Side-chain swaps in a nanobody directed at a DUF4087 protein

The target was a DUF4087 domain-containing protein from Roseibium.

Target sequence, possibly a single domain: MDGNWKIFRAAGLSVFLTGALGSGWAAAAETRCGWIQNPTPGNWWFTDADETWTIRTQGTPWEPLGMDRIGDISAGDYRKSNGNYGYGCACAEADTSIYEGEPYITAIHSFTQIPLSRCDSDPALAQ

Starting nanobody, numbered sequentially like the target: EVQLVESGGGLVQAGGSLRLSCAASGSISNLARMRWYRQAPGKQRELVASIGRRGSTYYVDSVKGRFTISRDNAENTLYLQMNSLKPEDTAVYYCWDRDRFPYLETYWGQGTQVTVSS

A model of the two together, with the target as the first chain:
């Protein structure tokens, strides 16, 4: 059955898309909480219970939709790990993908920086 | 920091099987998505497979259906079961990981040689 890998799902799912366009009920976006990390210039990751997601890396023109929602994490509850660079704790509503073996955040719909204690005390985020 | 040590390589006939292991030690609570890479003589190192903390897997097309990646989080060990081996699979196989937090440093094992005779 490897020959029908995408045809059945693509055909079956695409047919009724006309009915869904206006909804916008955001049922697909996942809320993830974890470490928001900027350890060096231009390099951003988000570590939740599931993965260490790449947000962007230096030297690539690509970044997720809504990257600007992250803001200046050093203005919130924040730990320095490399000069003024470091990490905070946050919850975000985001889209994700595993592309060529790499976990990415592809869009950020909302972002809320929260106290570091929320990540420090979460066993799924333990150091 | 994390140390990664591969084992299980060797010489095998085409069509045979090998199981590679990668034992992780040190600050192992930071292990994230673990990966196997390989490097054939004269070629660049390439991804073979990866597995997330909850078991989501990825395989490059050339090994899909023949290789199986798995991990034992209790033993902190990554595995690669390699079936239906071909001479083209001959390479040094490397285990790789990145710290989840805070510095996102990367770690390589020393590698284990796999040689598939025709």
């Amino acid at each position: 059955m490897d020959g029908n890998w995408k045809i059945f799902r693509a055909a079956g799912l695409s047919v009724f898309l006309t009915g869904a366009l206006g909804s916008g009920w955001a049922a697909a976006a996942e809320t993830r909480c974890g470490w928001i990390q900027n350890p060096t210039p231009g390099n951003w990751w988000f570590t939740d219970a599931d993965e260490t997601w790449t947000i962007r890396t230096q030297g690539t023109p690509w970044e997720p939709l809504g990257m600007d929602r992250i803001g200046d994490i050093s203005a919130g509850d924040y730990r320095k790990s490399n000069g003024n660079y470091g990490y905070g704790c946050a919850c975000a509503e985001a889209d994700t993908s595993i592309y060529e073996g790499e976990p990415y955040i592809t869009a950020i719909h909302s972002f809320t920086q929260i106290p570091l204690s929320r990540c420090d005390s979460d066993p799924a985020l333990a150091q | 920091e994390v140390q990664l040590v591969e084992s299980g390589g060797g010489l095998v006939q085409a069509g045979g099987s090998l199981r590679l292991s990668c034992a992780a030690s040190g600050s192992i609570s930071n292990l994230a998505r673990m990966r196997w890479y390989r490097q054939a003589p004269g070629k660049q190192r390439e991804l073979v497979a990866s597995i997330g903390r909850r078991g989501s897997t990825y395989y490059v097309d050339s090994v899909k259906g023949r290789f199986t990646i798995s991990r034992d989080n209790a033993e902190n060990t990554l595995y690669l079961q390699m079936n239906s081996l071909k001479p083209e699979d001959t390479a040094v196989y490397y285990c790789w990981d990145r710290d989840r937090f805070p510095y996102l440093e990367t770690y390589w094992g020393q590698g284990t040689q796999v040689t598939v005779s025709s």

All structures and binding effects described here were predicted by computation, and none was measured.

The first round combined Arg33Tyr and Arg100His, and the binder was predicted to bind far less readily. Its Arg33, in CDR1, had formed a salt bridge with target Glu51, while Arg100, in CDR3, had hydrogen-bonded to target Gln37, Thr47 and Ala124. The variant could not be placed reliably, so neither swap could be singled out, and both were dropped.

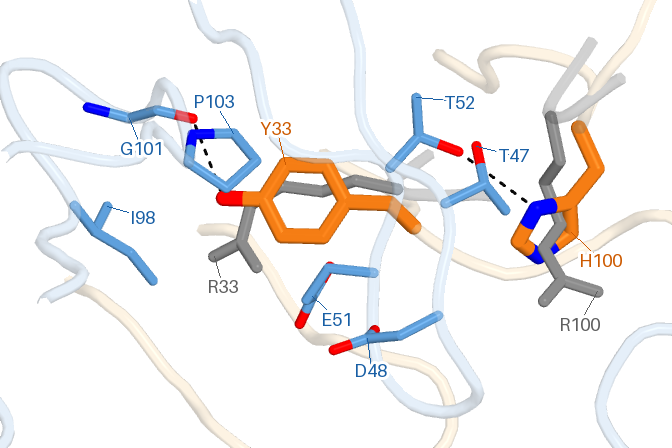
Arg33Tyr and Arg100His near target Thr47, Glu51 and Pro103, with old side chains in gray, new ones in orange and target residues in blue. Dashes in these pictures mark polar contacts in a single prediction; the description keeps to bonds found in a majority of the models.

When Tyr103Asn was applied in CDR3, the association was expected to strengthen. The tyrosine had simply rested against target Ser81, whereas asparagine hydrogen-bonded to both its side chain and its backbone and also met target Pro39. A short amide apparently suited this polar loop better than a ring. This became the best design so far.

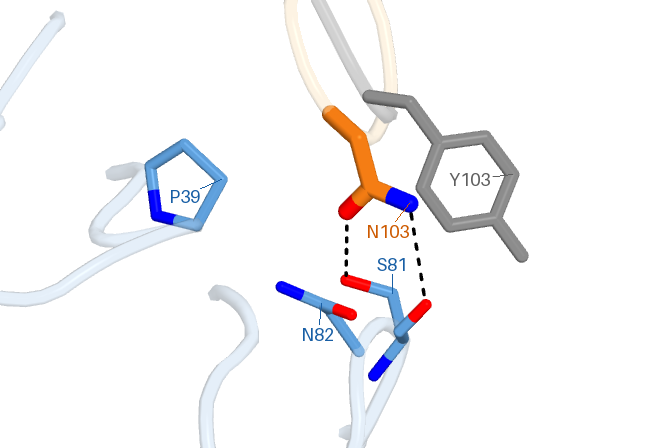
Tyr103Asn with target Pro39, Ser81 and Asn82.

When Ser29Ala was modelled in CDR1, the complex was essentially unaffected. The serine's hydrogen bond to the backbone of target Gln127 gave way to a glancing contact with the end of the target chain. That bond seemed to contribute little, and without a gain the swap was not kept.

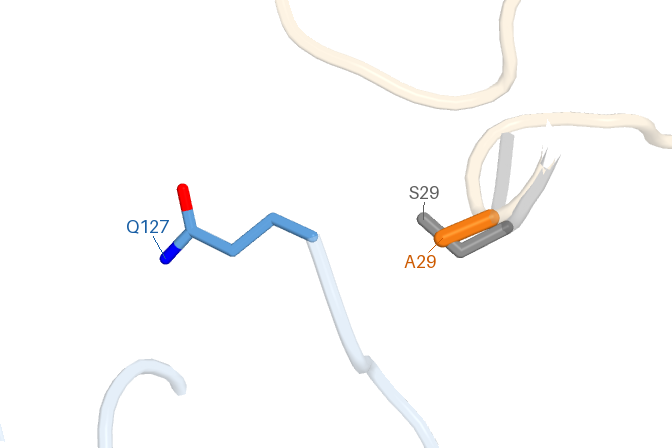
Ser29Ala beside target Gln127.

Arg54Ile with Tyr58Leu, both in CDR2, was predicted to weaken affinity greatly. The arginine had paired with target Asp50, and the tyrosine had lain across target Glu100 and Gly101. Removing either the charge or the flat ring could have been costly, but no dependable pose emerged to distinguish them. Both original residues stayed.

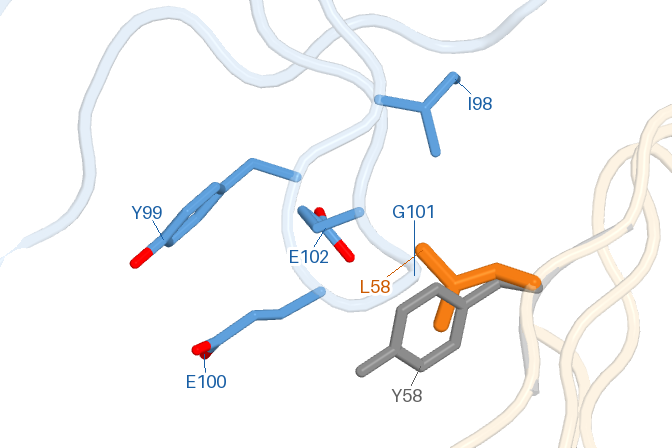
Tyr58Leu, with the variant laid onto the earlier design's pose, near target Glu100, Gly101 and Glu102.

Arg98Ile with Asn103Gln gave what was probably a much worse binder, and the pair was discarded. In CDR3, Arg98 had lain against target Trp45 and Asn103 had bonded to target Ser81, but neither replacement held a stable contact. Isoleucine lacks arginine's reach and its attraction to aromatic rings, and glutamine may have carried the amide too far.

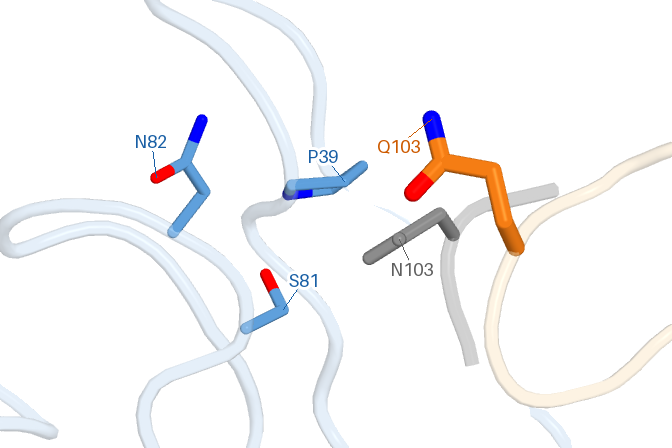
Asn103Gln with target Pro39, Ser81 and Asn82.

With Arg33Glu alone, the binder was predicted to bind less readily. The arginine had bridged to target Glu51, bonded to the backbone of Gly101 and touched Ile98 and Pro103. Glutamate lost these contacts and put a negative charge near target Glu102. This acidic patch appeared to favor a long, positive side chain, and arginine was retained.

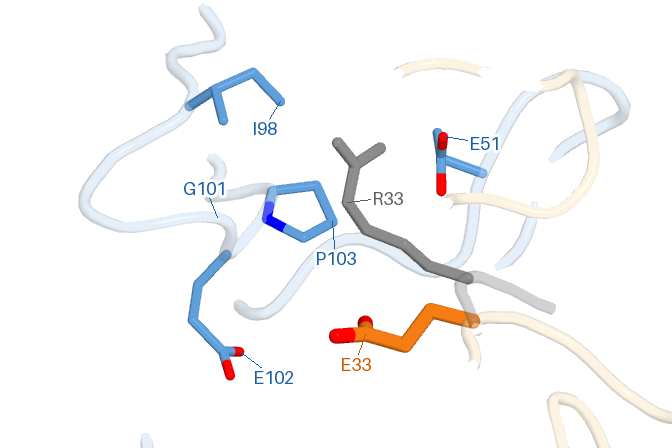
Arg33Glu among target Glu51, Ile98, Gly101, Glu102 and Pro103.

When Phe101Leu was applied in CDR3, binding was expected to tighten. Leucine met the same target residues as phenylalanine, namely Trp35, Tyr87 and Gln127, while the binder's neighboring Arg100 and Pro102 lost some contacts. The contacts did not explain the gain, although this aromatic surface evidently needed no ring opposite it. Leu101 joined Asn103 in the best design so far.

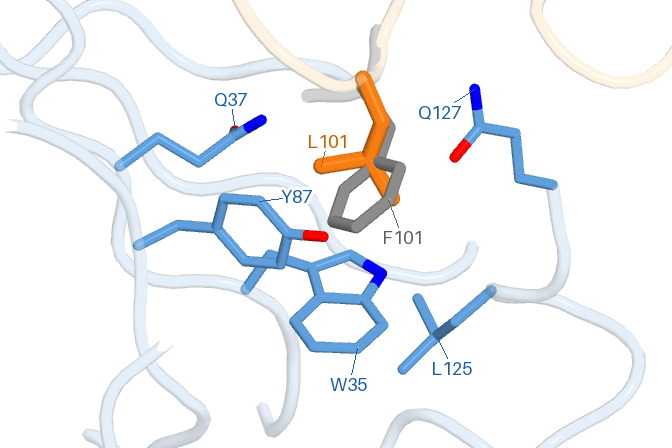
Phe101Leu with target Trp35, Tyr87 and Gln127.

When Tyr58Trp and Leu101Val were modelled together, the complex was destabilized. Tryptophan still covered target Glu100 and Gly101, and valine kept the leucine's partners while adding a backbone hydrogen bond to target Gln127. Binder Asn103 drew away from target Pro39, but the contacts offered no clear cause, and neither swap was adopted.

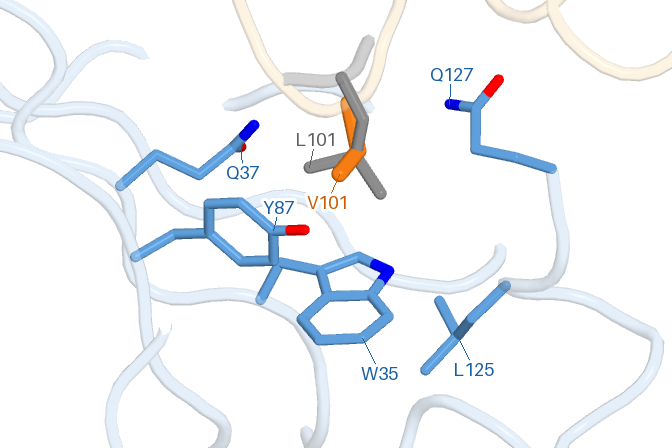
Leu101Val with target Trp35, Tyr87 and Gln127.

Ala32Lys with Tyr58Phe was predicted to improve affinity. In CDR1, the alanine had only grazed target Thr52, whereas lysine extended along target Ala49, Asp50 and Glu51 and hydrogen-bonded to the backbones of Asp48, Ala49 and Ala124. An amino group is well suited to backbone carbonyls in an acidic loop. Phenylalanine preserved the tyrosine's contacts without its hydroxyl, and binder Asn30 gained bonds near the target's C terminus. The shares of the two swaps were unresolved, and both were carried forward.

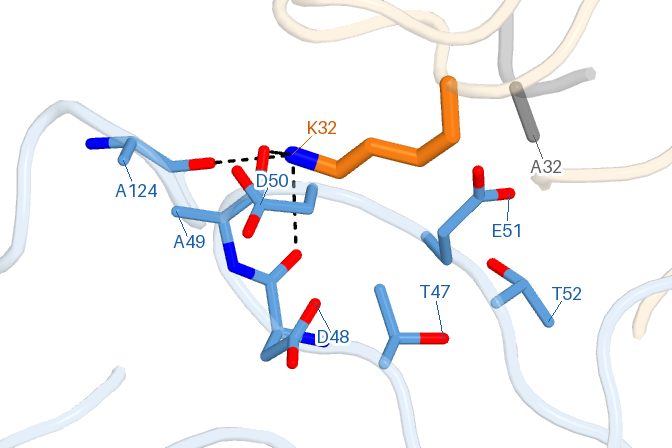
Ala32Lys with target Asp48, Ala49, Asp50, Glu51 and Ala124.

Arg33Ser with Gly52Arg probably made a far worse binder. Serine scarcely reached target Glu51, and the new arginine in CDR2 took over the salt bridge from a position where glycine had made little contact. Meanwhile binder Asn30 lost its hold on the target. Supplying the charge from another position was apparently no substitute, and the pair was rejected.

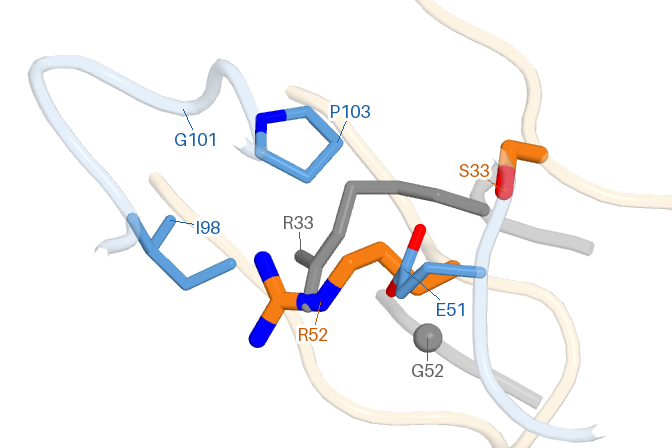
Arg33Ser and Gly52Arg near target Glu51, Ile98 and Pro103.

With Arg35Gly, the binder was predicted to bind much less readily. Glycine offered nothing in place of the salt bridge to target Glu102. Binder Arg98 picked up that partner, but Asn103 lost its bond to target Ser81 and Leu104 left target Gln37. This suggested that Arg35 helped to seat the wider interface, and it remained in place.

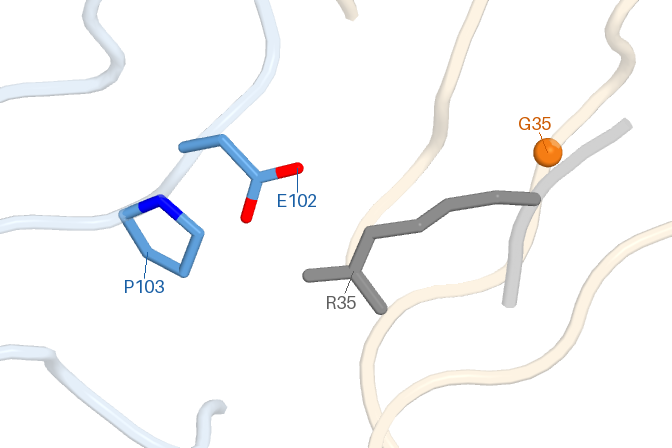
Arg35Gly near target Glu102 and Pro103.

When Asn30Thr and Gly52Tyr were applied, the association was expected to weaken sharply. Threonine lost the asparagine's bonds to the backbones of target Pro123 and Ala126. Tyrosine added contacts with target Glu51, Ile98, Gly101 and Pro103, yet binder Lys32 lost its bonds to target Asp48 and Ala49. Bulk at position 52 may have disturbed the fit, as it may have with arginine, though neither was tried alone. The swaps were set aside.

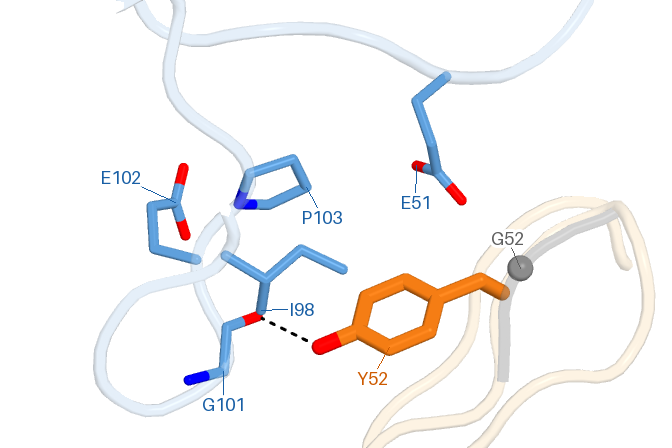
Gly52Tyr among target Glu51, Ile98, Gly101 and Pro103.

When Asn103Arg and Leu104Tyr were modelled in CDR3, the complex was strongly destabilized. Arginine, like glutamine earlier, found no lasting partner in place of target Ser81. Leucine had nestled among target Gln37, Pro39 and Trp45, but tyrosine kept only Trp45. Compact side chains seemed to fit this stretch better, and both were restored.

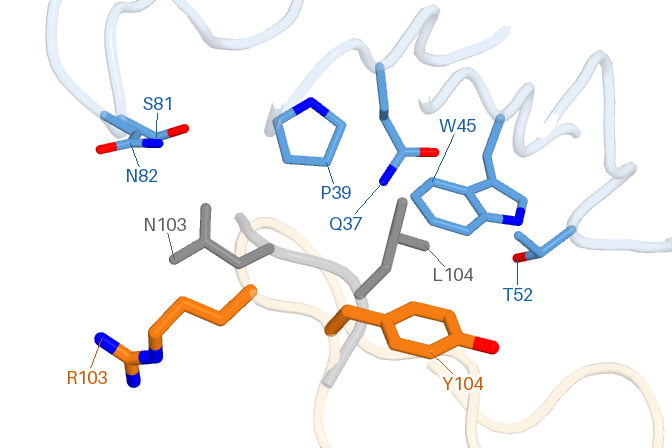
Asn103Arg and Leu104Tyr with target Gln37, Pro39, Trp45 and Ser81.

Arg98Thr with Leu101Ala was predicted to lower affinity, and was not retained. Threonine lost target Trp45, as isoleucine had. Alanine still touched target Trp35 but gave up Gln37 and Tyr87, and binder Pro102 gained contacts with Trp35 and Gln37. Either shortening could have left too little side chain against the target's aromatic rings.

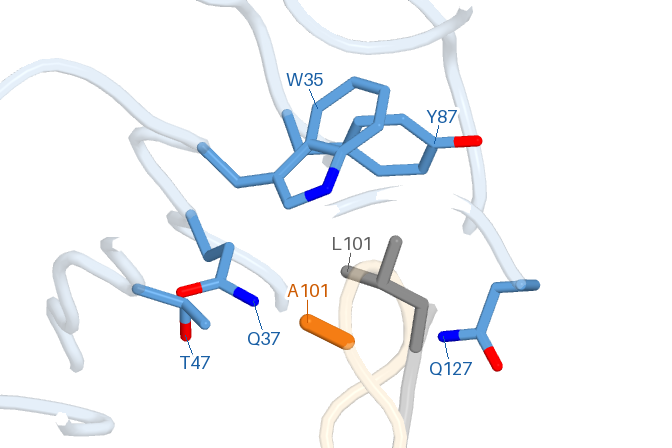
Leu101Ala with target Trp35, Gln37, Thr47 and Tyr87.

Ser29Phe probably produced a much worse binder, so serine stayed. Both residues only brushed the target's C terminus, although binder Asn103 lost its distant bond to target Ser81. These contacts hardly accounted for so large an effect. Since alanine had been tolerated, a large side chain may have unsettled CDR1 itself.

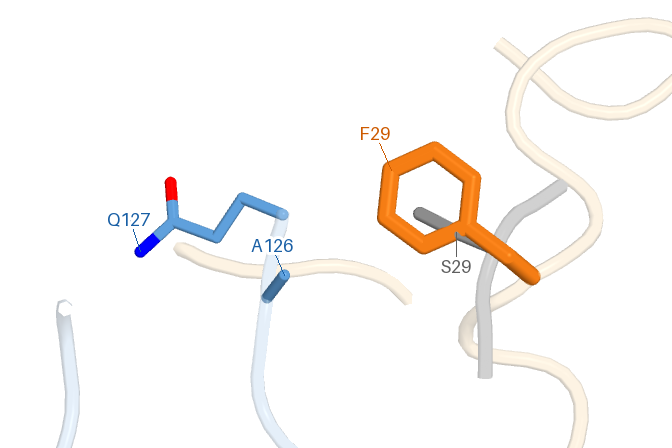
Ser29Phe near target Ala126 and Gln127.

With Asn30Val and Arg100Val, the binder was predicted to bind more readily. Val30 gave up the asparagine's hydrogen bonds and only skimmed target Ala124 and Leu125. Arg100 had by now become marginal, whereas Val100 sat against target Thr47 and made a backbone hydrogen bond to Gln37. Binder Asn103 also regained closer contact with target Ser81. A compact residue may have settled CDR3 against the target's strands, but the swaps were not separated. Both entered the best design so far.

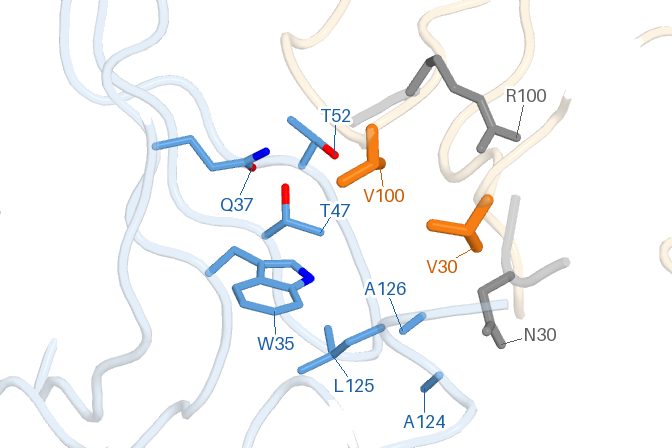
Asn30Val and Arg100Val with target Gln37, Thr47, Ala124 and Leu125.

When Ser50Val was applied at the start of CDR2, binding was expected to weaken greatly. Serine had hydrogen-bonded to the backbone of target Gly101, which valine's side chain could not do, and binder Lys32 lost its bonds to target Asp48 and Ala49. A small hydroxyl-bearing residue seemed to be needed here, and serine was kept.

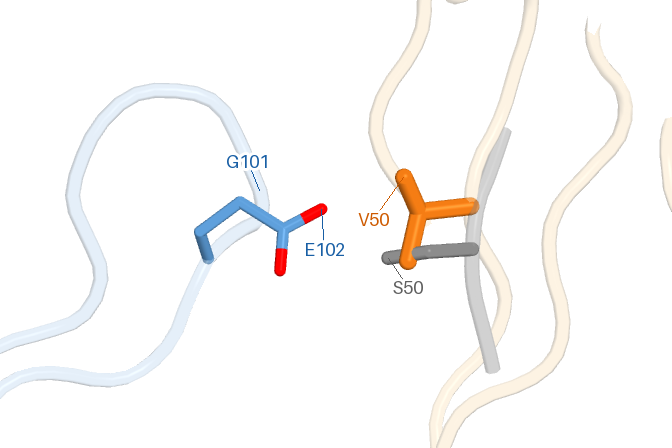
Ser50Val beside target Gly101 and Glu102.

When Ser29Met and Arg33Thr were modelled, the complex was markedly destabilized. Methionine lost even the serine's slight contact with target Gln127. Threonine touched target Glu51 and bonded to the backbone of Asp50, but the salt bridge was gone, the binder shifted, and its Lys32 lost the bonds to target Asp48 and Ala49. The result fitted the earlier losses with a large residue at 29 or without arginine at 33, and neither swap was kept.

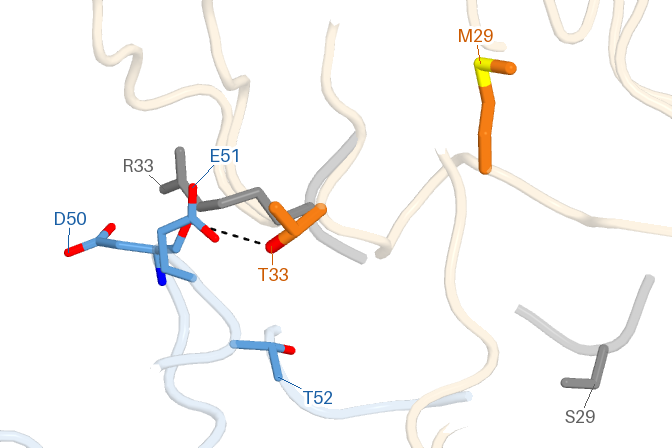
Arg33Thr and Ser29Met, with the old binder laid onto the new pose, near target Asp50, Glu51 and Thr52.

The best design overall therefore carried Asn30Val, Ala32Lys, Tyr58Phe, Arg100Val, Phe101Leu and Tyr103Asn. It was predicted to bind far better than the starting nanobody, with a confidently modelled interface.

Its sequence was: EVQLVESGGGLVQAGGSLRLSCAASGSISVLKRMRWYRQAPGKQRELVASIGRRGSTFYVDSVKGRFTISRDNAENTLYLQMNSLKPEDTAVYYCWDRDVLPNLETYWGQGTQVTVSS

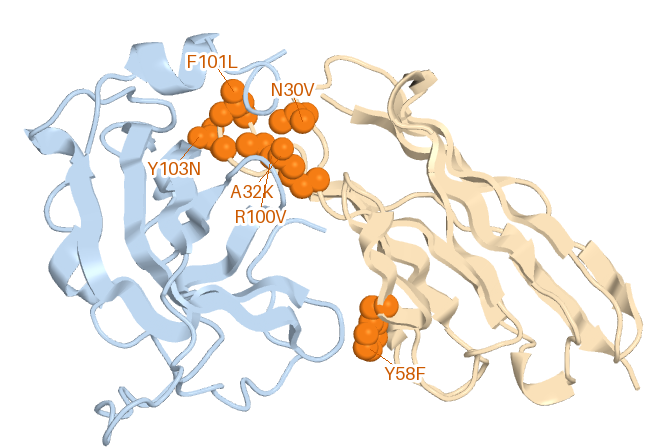
The final complex, with the target in pale blue, the binder in pale orange and side chains that differ from the start as orange spheres.

On the target's acidic loops, the predictions favored positive side chains: binder Arg33 opposite Glu51, Arg35 opposite Glu102, Arg54 opposite Asp50, and Lys32 reaching the backbone around Asp48 and Ala49. Binder Ser50 supplied a hydroxyl for target Gly101, and Phe58 a flat ring over target Glu100 and Gly101. In CDR3 they favored moderate size, with binder Val100 on target Thr47, Leu101 on Trp35 and Tyr87, Leu104 among Gln37, Pro39 and Trp45, and the short amide of Asn103 at Ser81. Binder Arg98 provided the longer reach to target Trp45.

Single swaps argued most directly against removing the binder's charge at 35, reversing it at 33, replacing Ser50 with valine or placing a large ring at 29. Paired swaps, with less certainty, argued against bulk at 52 and 104, longer side chains at 103, shorter ones at 98, and anything smaller than leucine at 101.